Interviewer: The target is an AMED_5909 family protein from Actinokineospora, possibly one domain of it: MTRRSKPTRSPESIRTLQQAHAYLEPRRPVDSAPAVERVAFFRESARIYAAVAETDRFHHHEALYWATREREHAQAAQAELDRGKGVARVARHA

The starting binder is a nanobody, numbered sequentially along its chain: QVQLQESGGGLVQAGGSLRLSCAASGTIPSKNDAGWYRQAPGKQREWVAGINDIGLTYYADFVKGRFTISRDNAKNTVFLQMNSLKPEDTAVYYCNRWWYEGGKTIRPWGKGTQVTVSS

Where do they meet?

Designer: At a mostly helical site, which includes the target's His61, Glu62, Tyr65, Trp66, Arg69 and Glu72, along with Glu25 and the loop residues Arg28 and Phe58. The binder uses all three CDR loops, plus framework residues such as Tyr37 and Trp47. All structures and binding effects here are computed, with nothing measured.

Interviewer: Does N52T, in CDR2, make a better or a worse predicted binder?

Designer: A far worse one. The binder's Asn52 only grazes the target's Tyr65, Arg69 and Glu72, and the mutant has no reliable pose. Such light contacts don't explain the loss.

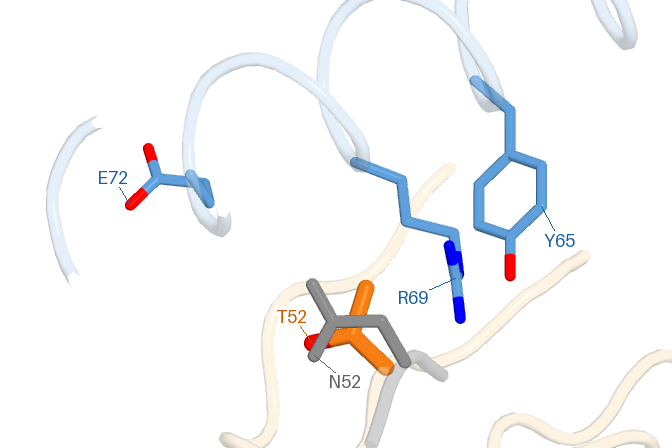
N52T beside target Tyr65, Arg69 and Glu72, with the old side chain gray, the new one orange and target residues blue. Dashes in these pictures mark polar contacts in a single prediction; the text goes by what most predictions agree on, which may be fewer bonds.

Interviewer: Is the G50Y and Y100V mutant expected to bind more tightly than the parent sequence?

Designer: No, far less tightly. The binder's Gly50, in CDR2, lies just against target Tyr65, while its Tyr100, in CDR3, packs and hydrogen-bonds with target Arg28. Adding one ring and removing another leaves no convincing complex, and either mutation could be responsible.

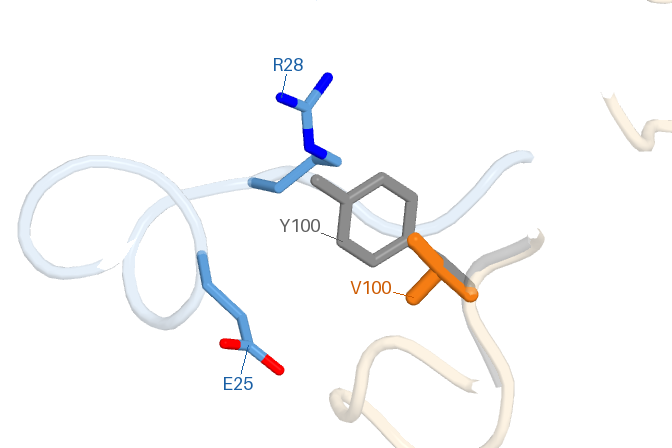
Y100V laid onto the parent's pose, with target Glu25 and Arg28.

Interviewer: Is predicted binding lower or higher after N52Y?

Designer: Much lower, and the binder's placement becomes uncertain. A tyrosine ring may be too bulky where asparagine just brushes the target helix.

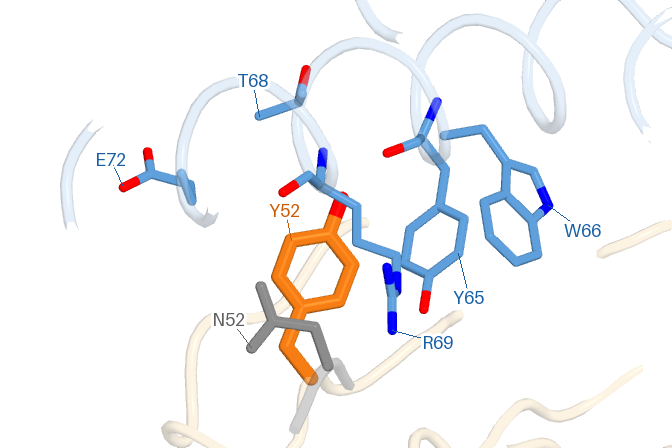
N52Y laid onto the parent's pose, with target Tyr65, Trp66, Thr68, Arg69 and Glu72.

Interviewer: How would you assess W98F, in CDR3?

Designer: It makes a better predicted binder and becomes the parent sequence. The binder's Trp98 packs against target Trp66 and Arg69, whereas phenylalanine keeps only Trp66. The smaller ring may fit more comfortably, though the contacts alone don't account for the gain.

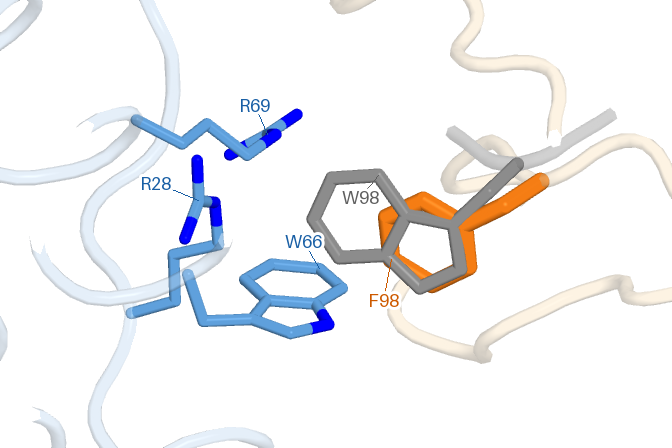
W98F with target Arg28, Trp66 and Arg69.

Interviewer: Does D33E, in CDR1, tighten the modelled binding?

Designer: No, it weakens it greatly, leaving no dependable pose. The binder's Asp33 hydrogen-bonds to target Tyr65 and forms a salt bridge with Arg69. Glutamate keeps the charge but is one carbon longer, so I infer that the acid's exact reach matters.

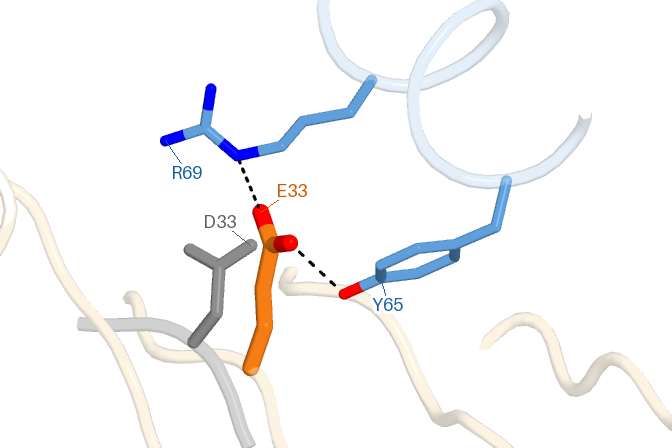
D33E with target Tyr65 and Arg69.

Interviewer: Does computed binding fall or rise with G50E?

Designer: It falls steeply, and the complex is no longer well defined. Glutamate probably needs more room than the binder's glycine has beside target Tyr65, and burying a charge is costly.

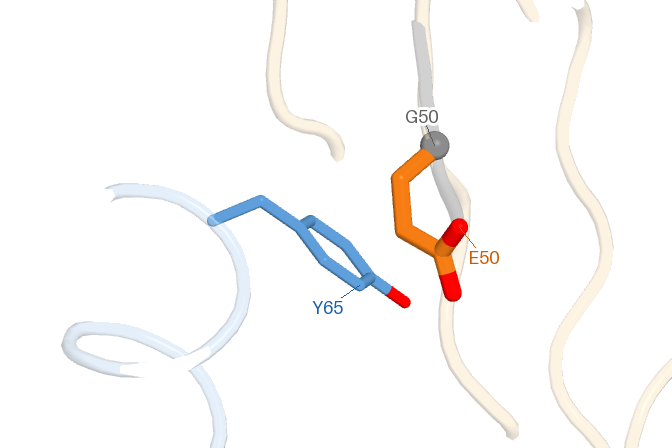
G50E laid onto the parent's pose, with target Tyr65.

Interviewer: Is G50D predicted to give a better or a worse binder?

Designer: A far worse one, again without a settled pose. Shortening the acid doesn't help, which suggests that even a modest charged group sits badly against target Tyr65.

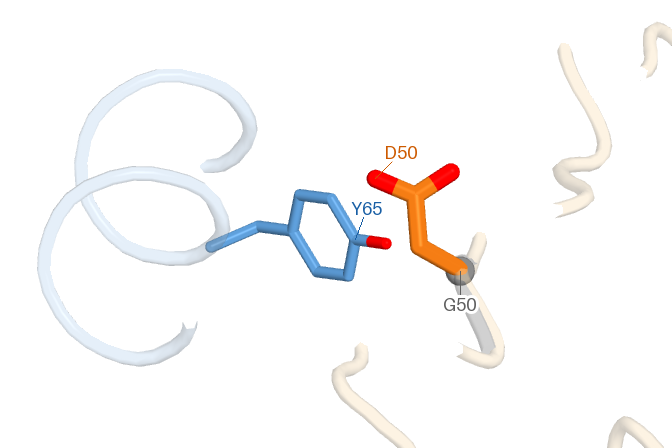
G50D laid onto the parent's pose, with target Tyr65.

Interviewer: Should the D33I mutant bind more tightly than the parent sequence?

Designer: No, far less tightly by prediction, and it cannot be placed reliably. Isoleucine can make neither aspartate's hydrogen bond to target Tyr65 nor its salt bridge to Arg69. Taken with the glutamate result, this suggests the position needs both the charge and the short length.

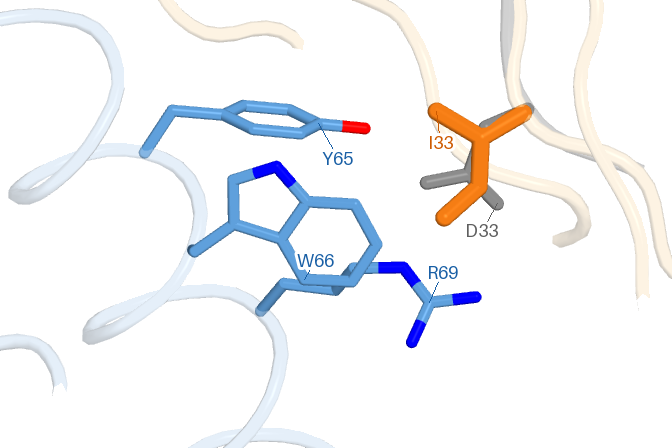
D33I laid onto the parent's pose, with target Tyr65, Trp66 and Arg69.

Interviewer: Is expected binding lower or higher after T105L, in CDR3?

Designer: Higher, so this mutation joins W98F in the parent sequence. The binder's Thr105 hydrogen-bonds to target Glu25, and leucine, lacking a hydroxyl, holds that residue through its backbone. Elsewhere, binder Phe98 gains packing on target Tyr65, while binder Tyr100 loses its hydrogen bond to target Arg28. The loop may be trading polar contact for better packing.

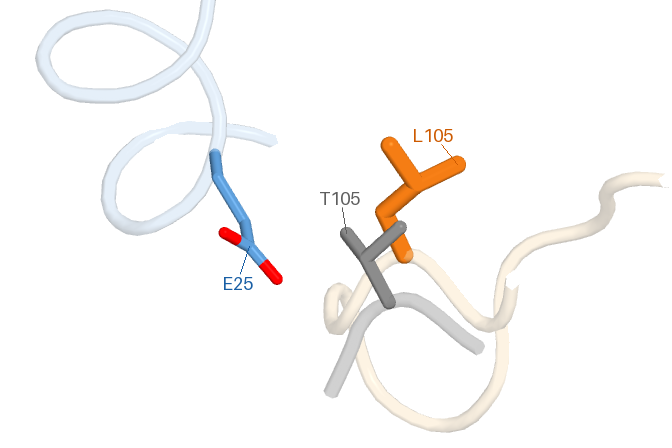
T105L with target Glu25.

Interviewer: What is the verdict on N52W?

Designer: A far worse predicted binder. In the current parent, the binder's Asn52 rests on target Tyr65. Tryptophan lies against Arg69 and Glu72 instead, and binder Asp53 loses its hydrogen bond to target His73. The large ring finds contacts, but perhaps by displacing its own loop.

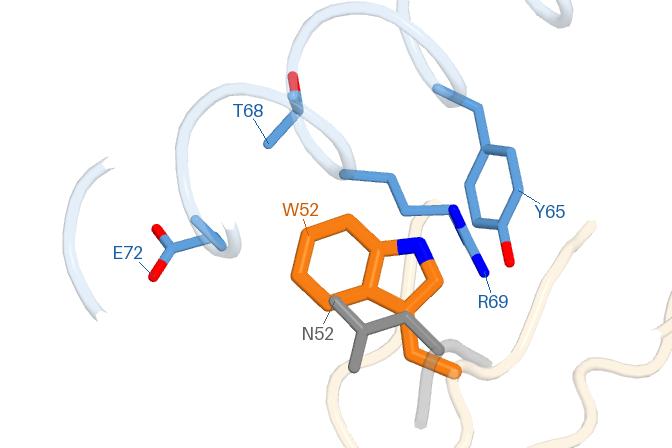
N52W with target Tyr65, Thr68, Arg69 and Glu72.

Interviewer: Do L56K and Y58M, both in CDR2, give tighter predicted binding?

Designer: Yes, tighter, and both are carried forward. The binder's Leu56 merely packs against target Glu72, whereas lysine answers its charge with a salt bridge. Flexible methionine keeps the old tyrosine's contacts with target Tyr65 and Thr68 and adds Leu64. Binder Glu46 also gains target Phe58, although binder Asn52 eases off target Tyr65 and binder Asp53 lacks its bond to target His73. Both mutations look chemically suitable, but I can't divide the credit.

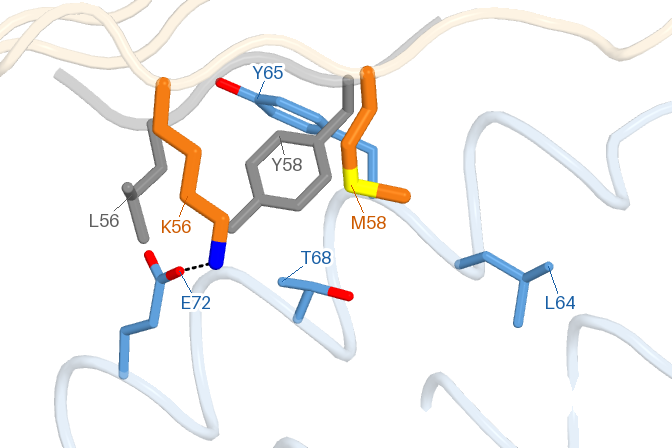
Y58M and L56K with target Leu64, Tyr65, Thr68 and Glu72.

Interviewer: Is modelled binding lower or higher after N52D with M58F?

Designer: Lower. Aspartate puts a negative charge near the target's Glu72, and phenylalanine misses target Leu64, which methionine reaches. Binder Glu46 also leaves target Phe58, and the backbone of binder Ile51 loses a hydrogen bond to target Tyr65. Repulsion, poorer packing or both could be the cause.

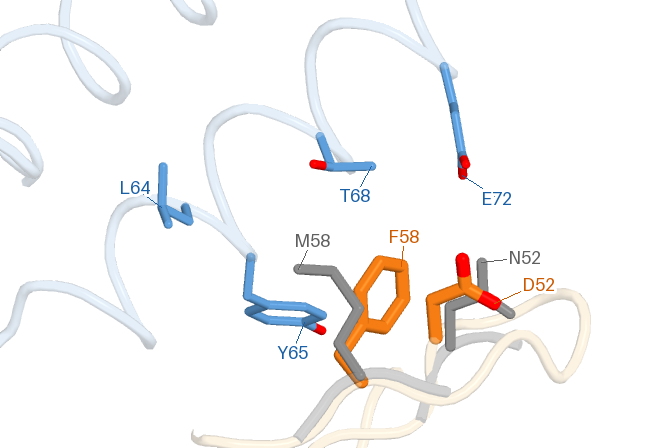
M58F and N52D with target Leu64, Tyr65, Thr68 and Glu72.

Interviewer: Does G50S make a better or a worse binder in the prediction?

Designer: A worse one, though less drastically than the acids. Serine packs against target Tyr65, but binder Ile51 and Asp61 lose their backbone hydrogen bonds to target Tyr65 and His61, respectively. Binder Glu46 loses target Phe58 too. Even a small side chain seems to push the surfaces out of register, in keeping with every replacement for this glycine.

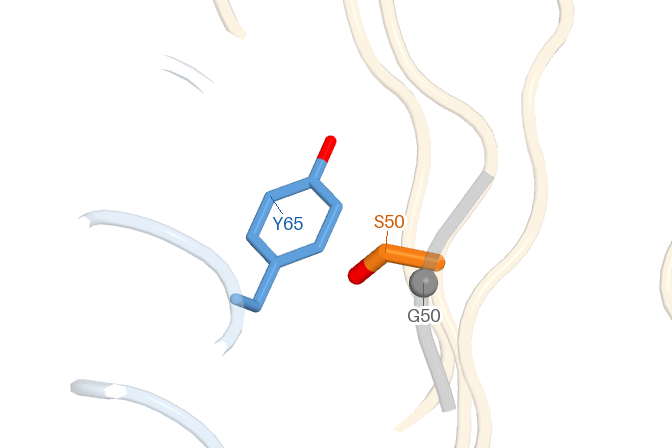
G50S with target Tyr65.

Interviewer: Is the N32Y and N52T mutant predicted to bind more tightly?

Designer: No, about as tightly, so the parent sequence stays. Binder position 32, in CDR1, makes no lasting target contact either way. Binder Thr52 packs on target Tyr65 and Arg69 and hydrogen-bonds to Glu72, and its neighbors Asp53 and Ile54 gain contacts. Against that, binder Lys56 loses its salt bridge, and Tyr100 and Leu105 come away from target Trp66. N52T alone is very damaging in the starting design, so its effect apparently depends on the surrounding sequence.

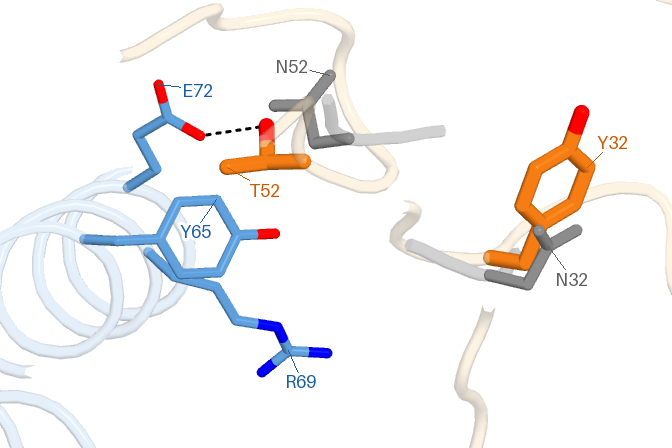
N52T and N32Y with target Tyr65, Arg69 and Glu72.

Interviewer: Does M58H lower or raise computed binding?

Designer: It lowers it. The binder's methionine spans target Leu64, Tyr65 and Thr68, while histidine touches only Tyr65. Binder Asn52 regains target Tyr65 and binder Asp53 regains target His73, but that doesn't compensate. This patch seems to suit a pliable, nonpolar chain better than a short polar ring.

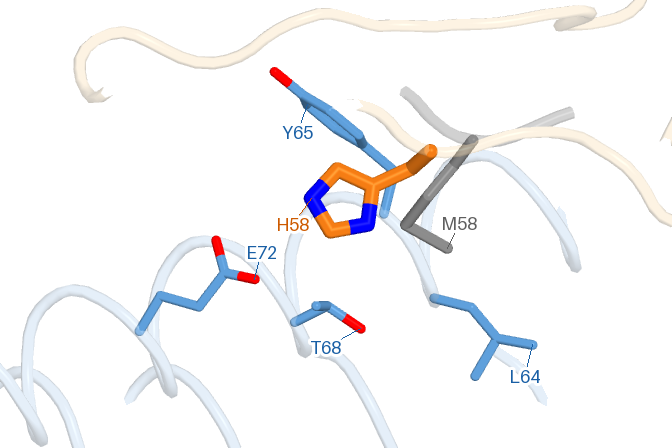
M58H with target Leu64, Tyr65, Thr68 and Glu72.

Interviewer: Do K104H and R107T, in CDR3, make a better or a worse predicted binder?

Designer: Neither; it stays comparable, and they aren't kept. Histidine hydrogen-bonds to target Glu25, which the binder's lysine only skims, while threonine gives up arginine's faint contact with target Gln18 and His21. These positions may be too peripheral to matter much, or their effects may cancel.

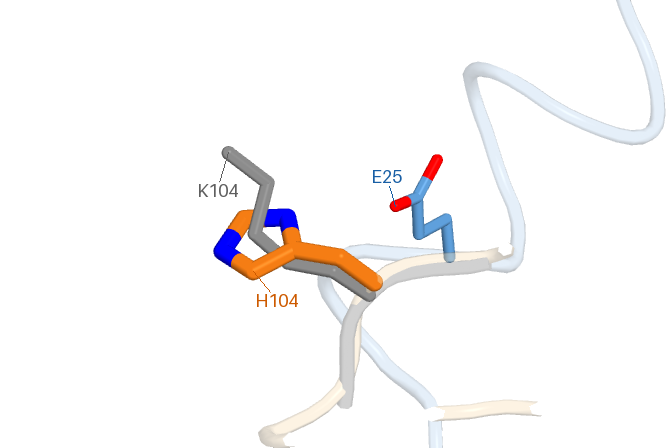
K104H with target Glu25.

Interviewer: Is the Y100K mutant expected to bind more tightly than the parent sequence?

Designer: No, far less tightly, with no trustworthy pose. The binder's Tyr100 packs against target Arg28 and Trp66. Lysine removes that flat surface and would bring a positive charge near the arginine. The earlier mutant containing Y100V also lacks the ring, which is consistent, though G50Y clouds that comparison.

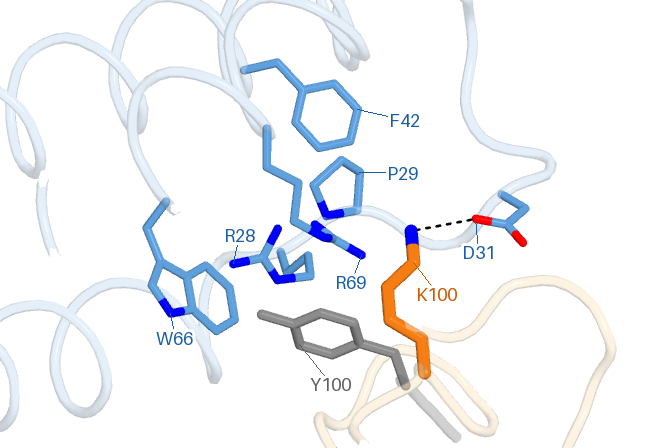
Y100K laid onto the parent's pose, with target Arg28, Pro29, Asp31, Phe42, Trp66 and Arg69.

Interviewer: Which design is best overall?

Designer: The one carrying W98F, T105L, L56K and Y58M, predicted to bind far better than the start, with a confidently modelled interface: QVQLQESGGGLVQAGGSLRLSCAASGTIPSKNDAGWYRQAPGKQREWVAGINDIGKTMYADFVKGRFTISRDNAKNTVFLQMNSLKPEDTAVYYCNRFWYEGGKLIRPWGKGTQVTVSS

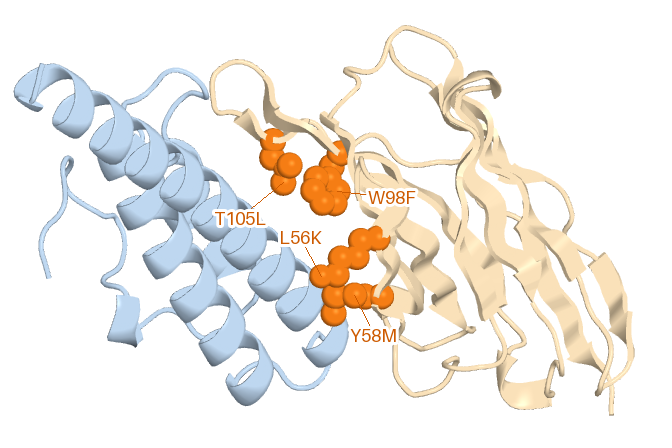
The final complex, with the target pale blue, the binder pale orange and side chains that differ from the start as orange spheres.

Interviewer: So what does this target want from a binder?

Designer: The predictions favor a close fit around the target's Tyr65. On the binder, that means glycine at 50, a short acid at 33 to hold target Tyr65 and Arg69, and methionine at 58 across target Leu64, Tyr65 and Thr68. Lysine at 56, favored together with that methionine, pairs with target Glu72.

Around target Trp66, they favor nonpolar and aromatic packing from the binder's Phe98, Tyr100 and Leu105, with the tyrosine also covering target Arg28 and the leucine's backbone bonding to target Glu25. The binder's framework residues Tyr37, Gln44, Glu46, Trp47, Ala60 and Asp61 cover the target's Phe58, His61 and Glu62, though no mutant tests them.

The predictions argue against adding a side chain at binder position 50, lengthening or removing the acid at 33, and placing large rings at 52, histidine at 58 or lysine at 100. An acid near target Glu72 is also suspect. A new contact is no guarantee of improvement, since it can come at the cost of others across the interface.